# Fitting a helical minibinder to a bacterial FHA domain

This site on a bacterial FHA domain-containing protein posed a problem of mixed chemistry. Hydrophobic side chains sat among acidic residues and exposed loop backbone, so a binder had to cover the greasy parts without stripping water from polar groups and leaving them unpaired. Every structure and change in binding described here came from computation, not from experiment.

Target sequence: MMDEGPLNEAQSVNAAKSSSRRIGRFVIEIMNGPEDGRIIECREFPITIGRASDNIVHLPYDHLISRHHATIEREGDSLTLTDLKSTNGTFFREHKVQGQVAIDLNKLLRVGATLLTVRLRSVKG

Starting binder, 81 residues: MSEIARSILNIAREIFRRFLELLRSGASPEELREFRRELERKMAEVARLGVTDDDEVKRAFLVFRAVYRLVRPILRRLLRR

The two are predicted to dock like this:
Amino acid sequence: MMDEGPLNEAQSVNAAKSSSRRIGRFVIEIMNGPEDGRIIECREFPITIGRASDNIVHLPYDHLISRHHATIEREGDSLTLTDLKSTNGTFFREHKVQGQVAIDLNKLLRVGATLLTVRLRSVKG
Amino acid sequence: MSEIARSILNIAREIFRRFLELLRSGASPEELREFRRELERKMAEVARLGVTDDDEVKRAFLVFRAVYRLVRPILRRLLRR
């Protein structure tokens, strides 16, 4: 509650941007299909996923993905995957995501027909 | 090893063995197209199985993916002829 106190909105926005830069080592790797192996650097949250070009993870060749399909947000040390009422679903741990679910790094998830992971950037490859 | 992980690894091994046989035998374009369709069906099946929290299954998926990524570009090149 007191975290909102004396900081003005501009300072809160700047703090959020600083936090995004500190987590800018996250990447999304596409794990199947015509874009298999594509790495998307994610410098801020939420990570947006969909067929429309304004998504951070832009998947124009997936015929089953919605324009604005899903997001991944960070809360502390947790990542939360949210399905945006997609037509063909978002899947994690063999379950269709209803609303949102916590996810882990290096675990596969599916949006539309596309399989992907969230990873920390690796220099070793 | 989990039954699912073993199944994925068996699929990967079979796909690679069949691919090498097609190359050695000088497979026709029709045979190569049929194999490409089978490869994509297997990737779709394996991808669905890989959405799991079982690390053995995920690792097995990665082995299949390595085979898939090796085989698919070569098939595309062969079929451009």
């Amino acid at each position: 509650m007191m975290d909102e106190g004396p900081l003005n909105e501009a300072q809160s926005v700047n703090a959020a941007k600083s936090s995004s830069r500190r987590i800018g080592r996250f990447v999304i790797e596409i794990m199947n299909g015509p874009e298999d192996g594509r790495i998307i650097e994610c410098r801020e949250f939420p990570i947006t996923i969909g067929r429309a070009s304004d998504n951070i993870v832009h998947l124009p060749y997936d015929h089953l993905i919605s324009r604005h399909h899903a997001t991944i947000e960070r809360e502390g040390d947790s990542l939360t995957l949210t399905d945006l009422k997609s037509t063909n679903g978002t899947f994690f741990r063999e379950h269709k995501v209803q609303g949102q679910v916590a996810i882990d790094l290096n675990k596969l998830l599916r949006v539309g027909a596309t399989l992907l992971t969230v990873r920390l950037r690796s220099v070793k490859g | 090893m989990s039954e699912i992980a073993r199944s994925i690894l068996n699929i990967a091994r079979e796909i690679f063995r069949r691919f090498l046989e097609l190359l050695r035998s000088g497979a026709s374009p029709e045979e190569l197209r049929e194999f490409r369709r089978e490869l994509e069906r297997k990737m779709a099946e394996v991808a669905r199985l890989g959405v799991t929290d079982d690390d053995e299954v995920k690792r097995a998926f990665l082995v299949f993916r390595a085979v898939y990524r090796l085989v698919r570009p070569i098939l595309r090149r062969l079929l451009r002829r």

In the starting model, the binder's helix 2 met target N32 and L115, and the following loop lay against target F91 through E94. Helix 3 placed F61 on target M31, L108 and L115, with R65 and R69 forming salt bridges nearby. Each candidate was built on the best design so far, the incumbent, and compared with it. All mutations were in the binder.

## Helix 3 and the acidic patch

The first candidate was R36E/Y68E. Binder R36 had no steady contact, while Y68 grazed target G33 and D36. The pair was predicted to impair binding, and no reliable complex emerged. Extra negative charge may have suited this acidic region poorly, but neither mutation could be blamed individually.

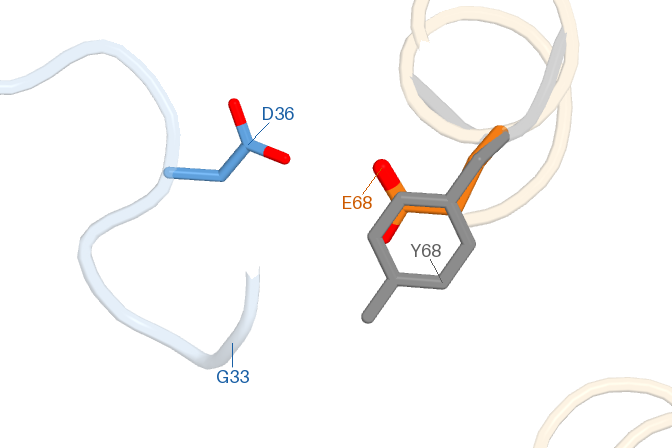
Y68E overlaid on the earlier pose near target G33 and D36, with the old side chain gray, the new one orange and target residues blue. These views use one predicted model apiece and draw its polar contacts as dashes; the description keeps to bonds found in a majority of the models.

T52P/R69P replaced a loop threonine that touched target E94 and an arginine that paired with target D36. Predicted affinity was lower, with no dependable placement of the binder. Proline could not form the salt bridge and, lacking an amide hydrogen, may also have disrupted helix 3.

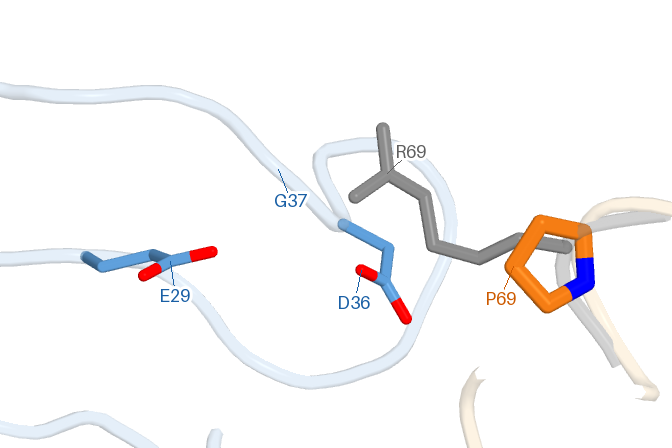
R69P overlaid on the earlier pose near target E29, D36 and G37.

T52Y/R65H changed the same threonine along with R65, which bridged to target E29 and D36 and hydrogen-bonded to the backbone of I30 and M31. The computed result was a loss against the incumbent, and the pose was again uncertain. A shorter, mostly neutral histidine seemed unlikely to sustain that network, although the tyrosine might have contributed.

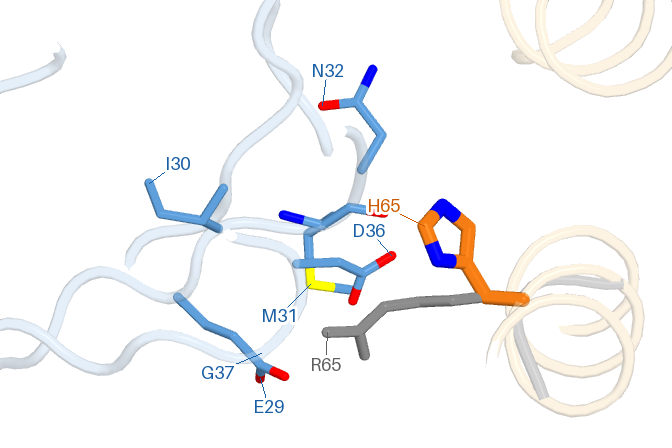
R65H overlaid on the earlier pose near target E29, I30, M31 and D36.

## Helix 2, the connecting loop and the G33 turn

In E40F/R72Y, the outgoing E40 had no steady partner and R72 hydrogen-bonded to the backbone of target G33. The pair was predicted to improve binding greatly and became the incumbent. F40 settled against target D62, H63, L64 and A113, and Y72 against P34. The pose shifted, moving binder M43 from target N32 to G33 and A113 and bringing binder R48 onto target R110. Both rings plausibly buried new surface, so neither could be credited alone.

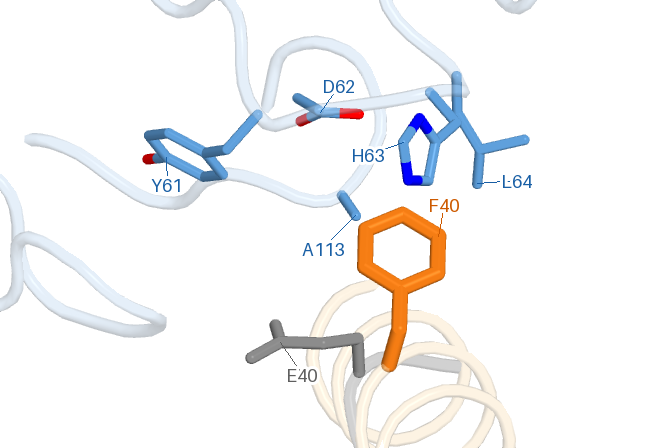
E40F near target D62, H63, L64 and A113, with the old binder overlaid on the new pose.

G50A/D54S altered a glycine that skimmed target L108 and an aspartate with no lasting contact. Modelled affinity was about the same, so the incumbent stayed. A50 brushed target L108 and L115, and S54 found no partner. Binder V51 gained target F91 and L109 while F40 lost D62 through L64, changes that may have cancelled.

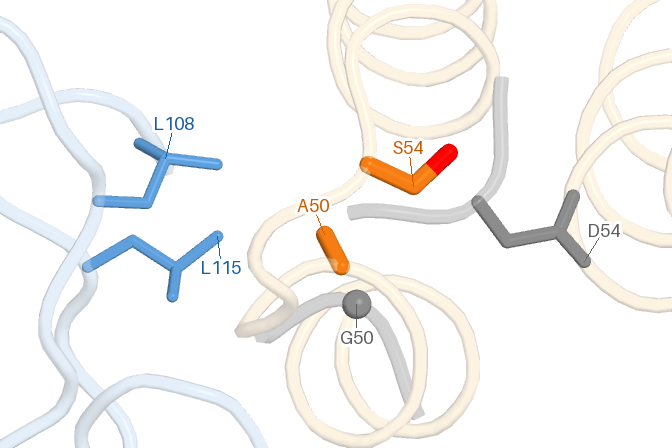
G50A/D54S with target L108 and L115.

Next came V51I/Y68E, where V51 rested on target R110 and Y68 on G33 and P34. The prediction was a gain, and both mutations were carried forward. I51 reached target R93, E94 and L115 as well as R110, suggesting that a larger side chain filled the space better. E68 hydrogen-bonded to the G33 backbone but sat near the like charge of target D36. Y68E had also been in the first candidate, so its effect may have depended on context or been outweighed by its partner's.

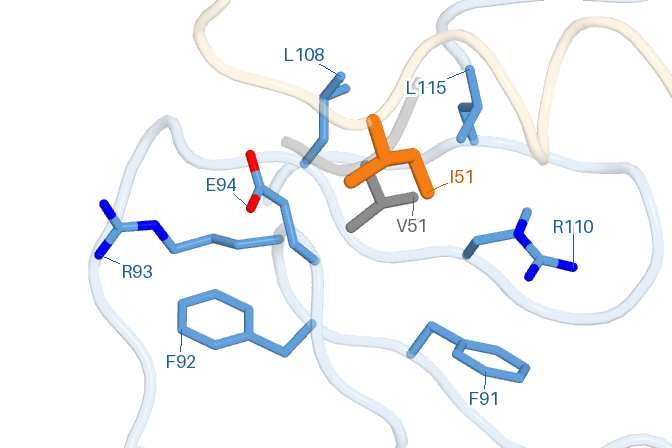
V51I among target F91, R93, E94, R110 and L115.

E68Y/Y72R restored the starting residues at two positions, replacing a glutamate hydrogen-bonded to target G33 and a tyrosine resting on G33 and P34. This was predicted to impair binding severely, and it left no trustworthy pose. Since Y68 had been present in the previous incumbent, losing the ring at 72 was the likelier cause.

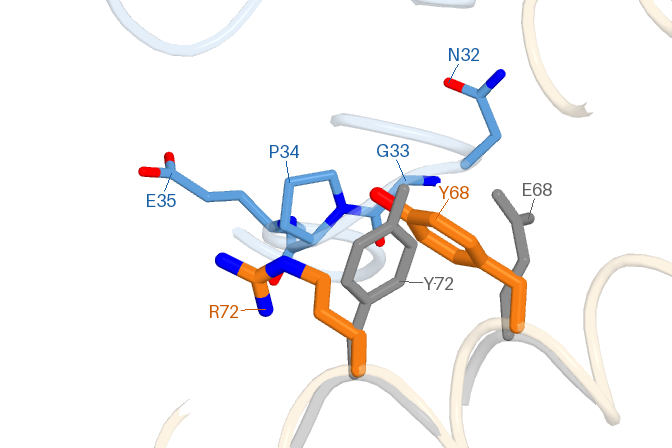
E68Y/Y72R overlaid on the earlier pose near target N32, G33, P34 and E35.

T52R/R76V replaced a threonine in light contact with target E94 and an arginine hydrogen-bonded to the P34 backbone. Expected affinity fell sharply, and the binder could not be placed reliably. Valine could not keep that bond, but such modest contacts did not explain so large a drop.

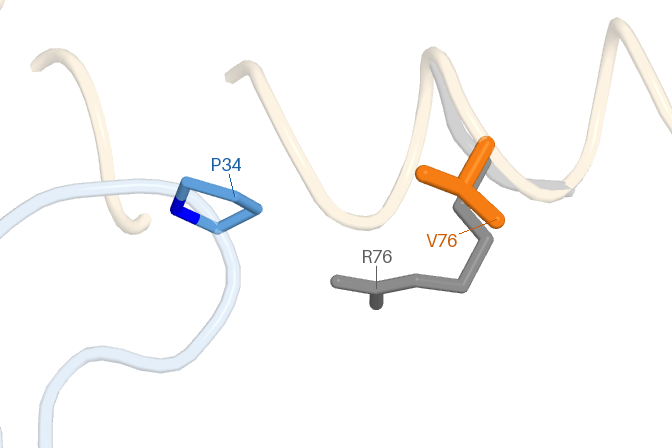
R76V overlaid on the earlier pose near target P34.

## The surface around L64 and A113

F40H/R48H changed the phenylalanine on target D62, H63, L64 and A113, and the arginine lying along R110. The computed result was a large loss. H48 still touched R110 and hydrogen-bonded to it, whereas H40 contacted only P34. The more polar ring had left the L64 patch, which looked like the main cost.

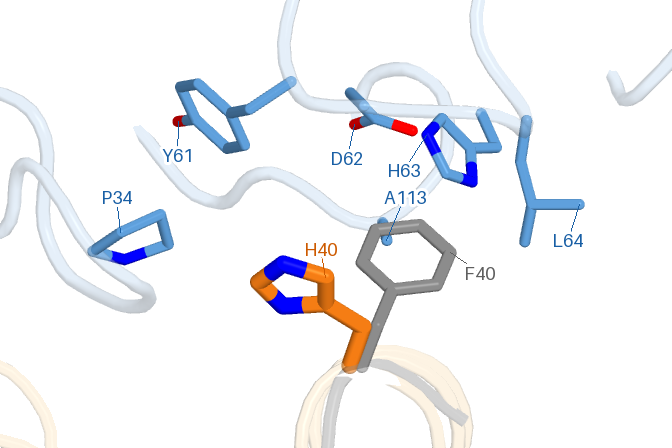
F40H with target P34, D62, H63, L64 and A113.

F40L/A44V changed that phenylalanine again, together with an alanine resting on target A113. Binding was predicted to suffer badly. L40 only grazed D62 and A113, and although V44 reached L64 and A113, binder M43 and I51 lost contacts. Leucine apparently could not substitute for the flat ring, or valine crowded the helix.

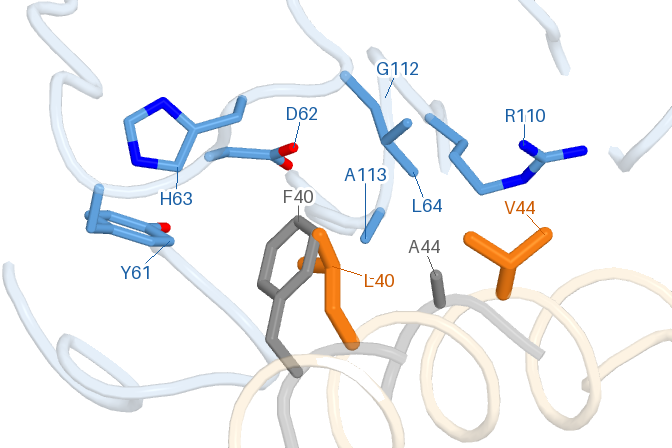
F40L/A44V with target D62, H63, L64 and A113.

F40W/I51V/E68R altered F40 on the same patch, I51 against target R93, E94, R110 and L115, and E68 at G33. Modelled affinity was much lower. R68 gained a salt bridge with target D36, and V51 met F91, F92, R110 and the E94 backbone. However, W40 touched only P34, and binder M43 and A44 both left A113. Tryptophan may have been too bulky, with the new salt bridge unable to compensate.

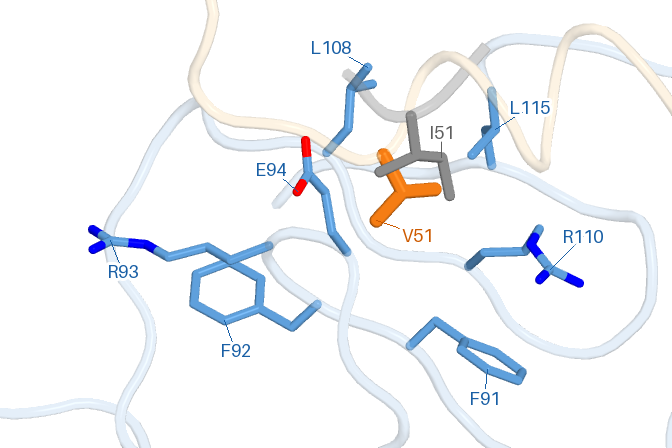
I51V among target F91, F92, R93, E94 and R110.

## The P34 edge and the F91 to L115 surface

E68L/R76K replaced the residues hydrogen-bonded to the backbone of target G33 and P34. The prediction was rough parity, and the incumbent was retained. L68 skimmed G33 and K76 had no steady partner. Neither bond seemed essential, though removing the repulsion from target D36 might have offset a cost.

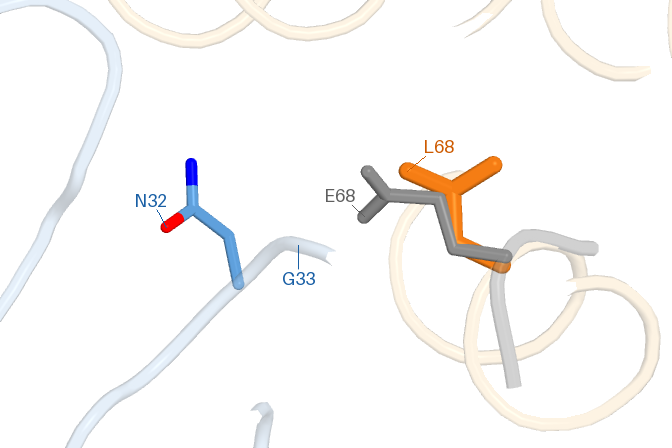
E68L near target N32 and G33.

In G50A/I51M/D55E, only I51 had steady contacts beforehand, with target R93, E94, R110 and L115. The trio was predicted to improve binding, and it became the incumbent. M51 lay across target F91, F92, L108, L109 and R110, while A50 brushed L108 and L115 and E55 stayed free. Methionine's long, flexible chain reaching hydrophobic surface was the most plausible explanation, although it was never tested alone.

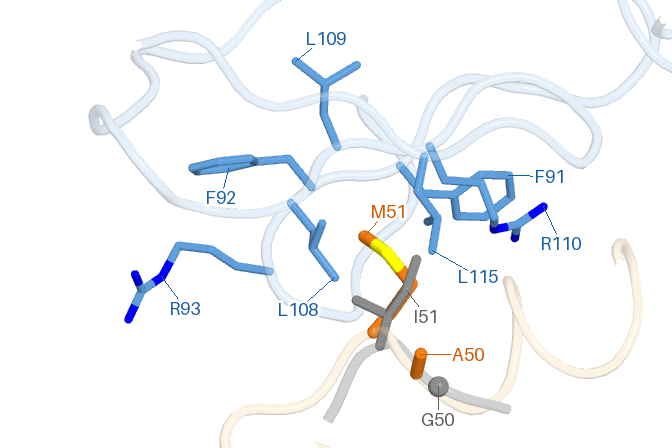
I51M and G50A with target F91, F92, L108, L109, R110 and L115.

M43V/A50Y exchanged a methionine covering target G33, P34 and A113 and the alanine near L108 and L115. Predicted affinity was lower. V43 retained only G33, and Y50 touched L108 while binder M51 lost it. Valine likely lacked the reach, and tyrosine may have competed with its neighbor for space.

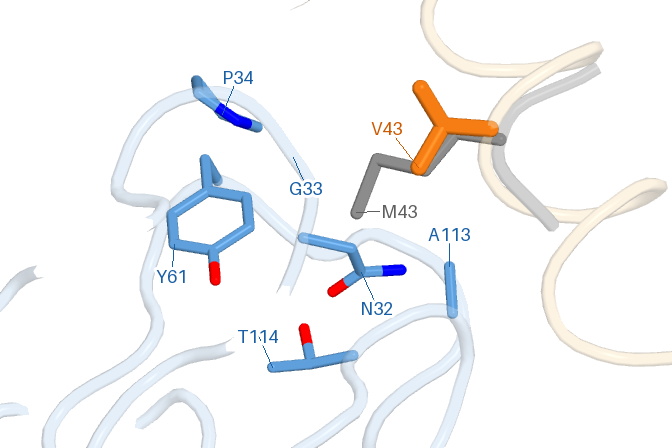
M43V near target G33, P34 and A113.

M43Q/M51E replaced two methionines, one spanning target G33, P34 and A113, the other the F91 and L108 patch. The computed result was a heavy loss. The binder adopted a different pose, with Q43 on A113 and E51 only grazing target N88. Burying polar groups, especially a carboxylate, on these surfaces was presumably costly.

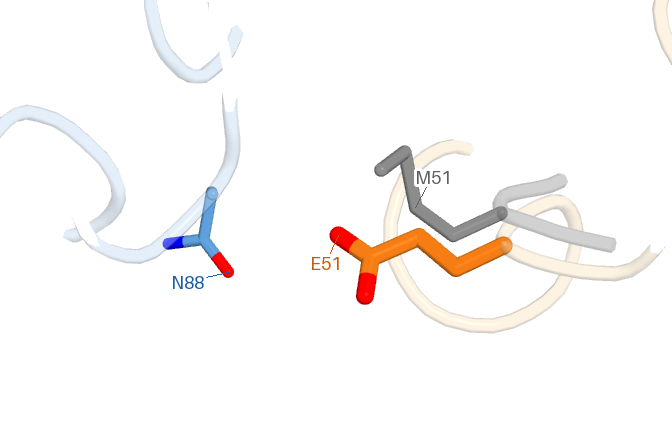
M51E near target N88, with the old binder overlaid on the new pose.

## R110, L115 and the surrounding contacts

R48D/D53W/F61Q changed R48 against target R110, D53 loosely beside R93 and E94, and F61 on N32 and L115. Binding was expected to weaken greatly. D48 formed a salt bridge with R110, and W53 lay on R93 and E94, with a backbone hydrogen bond to the latter. Q61 kept only L115, and binder M51 lost L108. Giving up the phenyl ring may have outweighed the additions, but the contacts did not settle the cause.

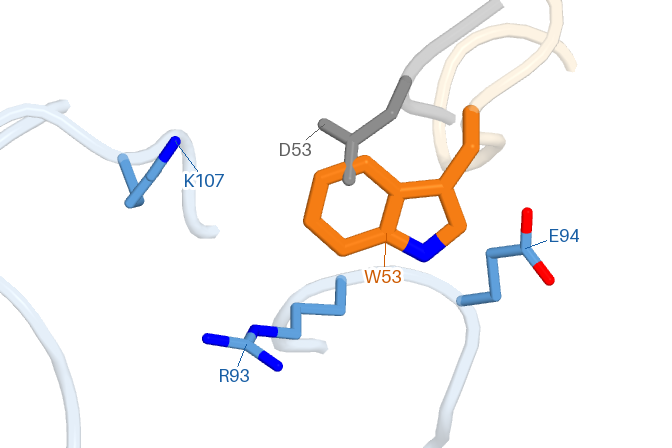
D53W with target R93, E94 and K107.

F40R/M43L/A47Y rebuilt a face of helix 2, where F40 covered the target's L64 patch, M43 spanned G33, P34 and A113, and A47 sat against A113 and L115. Modelled affinity dropped steeply, and no convincing complex formed. A charge in place of the ring and a bulky residue in place of a close-fitting alanine were both plausible culprits.

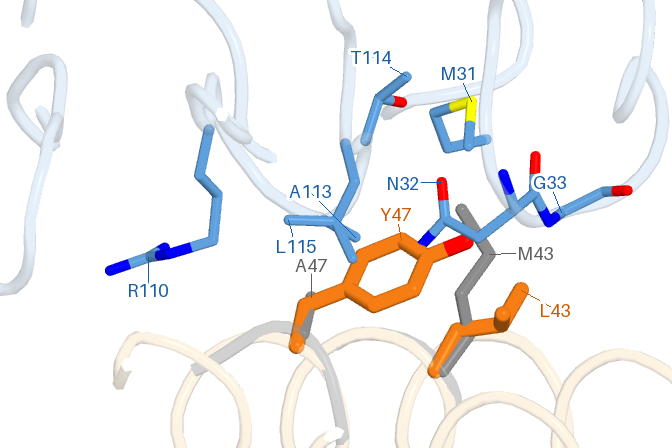
A47Y and M43L overlaid on the earlier pose near target G33, R110, A113 and L115.

T52N/E56D replaced a threonine hydrogen-bonded to target E94 and a glutamate without a steady partner. The prediction was essentially a tie, so the incumbent stood. N52 touched E94 without the hydrogen bond, and D56 stayed free, suggesting that the bond contributed little.

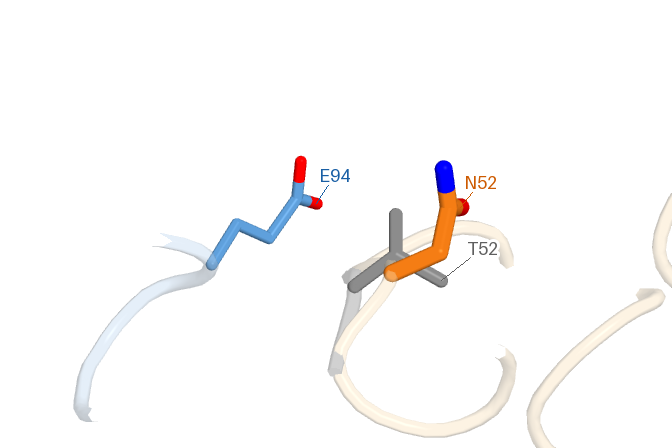
T52N beside target E94.

F40L/R65Q changed the phenylalanine on the target's L64 patch and the arginine bridging E29, D36 and the M31 backbone. The pair was predicted to damage binding severely, and the pose could not be trusted. Neutral glutamine could not supply the salt bridges, but F40L had already accompanied a large computed loss, so the blame could not be divided.

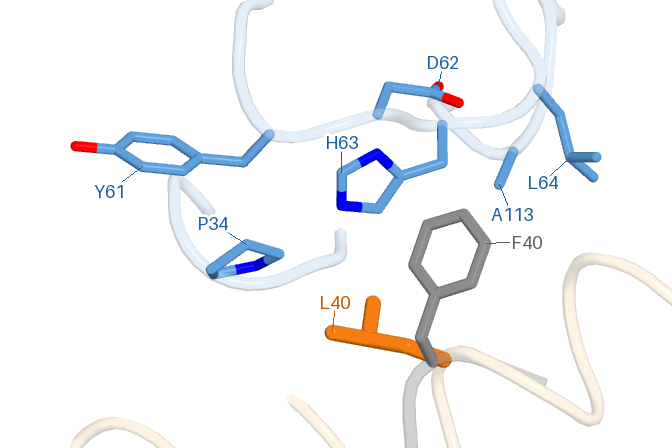
F40L with target D62, H63, L64 and A113.

## The whole interface

The best design overall was the G50A/I51M/D55E candidate, which differed from the start by E40F/G50A/V51M/D55E/Y68E/R72Y. It was predicted to bind far better than the starting binder, with a confidently modelled interface.

Final binder: MSEIARSILNIAREIFRRFLELLRSGASPEELREFRRELFRKMAEVARLAMTDDEEVKRAFLVFRAVERLVYPILRRLLRR

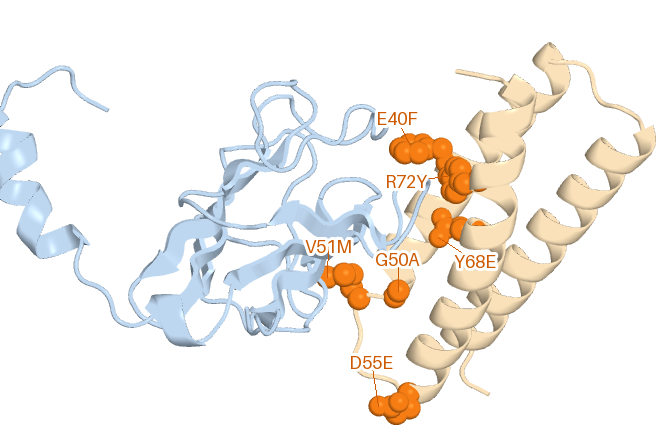
The final complex, with the target pale blue, the binder pale orange and side chains that differ from the start as orange spheres.

Because mutations always came in groups, the preferences at individual positions remained inferences. On helix 2, the predictions favored phenylalanine at 40 against target D62, H63, L64 and A113, methionine at 43 across G33, P34 and A113, and small residues at 44, 47 and 50. In the loop, they favored a long hydrophobic side chain at 51 for target F91, F92, L108 and L109, and a small polar one at 52. On helix 3, they favored phenylalanine at 61 over target L115, arginines at 65 and 69 for the E29/D36 patch, and tyrosine at 72 against P34. Binder positions 54, 56 and 68 looked more forgiving.

The predictions argued against replacing F40 with histidine, leucine, tryptophan or arginine, making the two methionines polar, crowding helix 2, putting proline in helix 3 or giving up R65. In the models, new salt bridges did not rescue candidates that had also lost F40 or F61.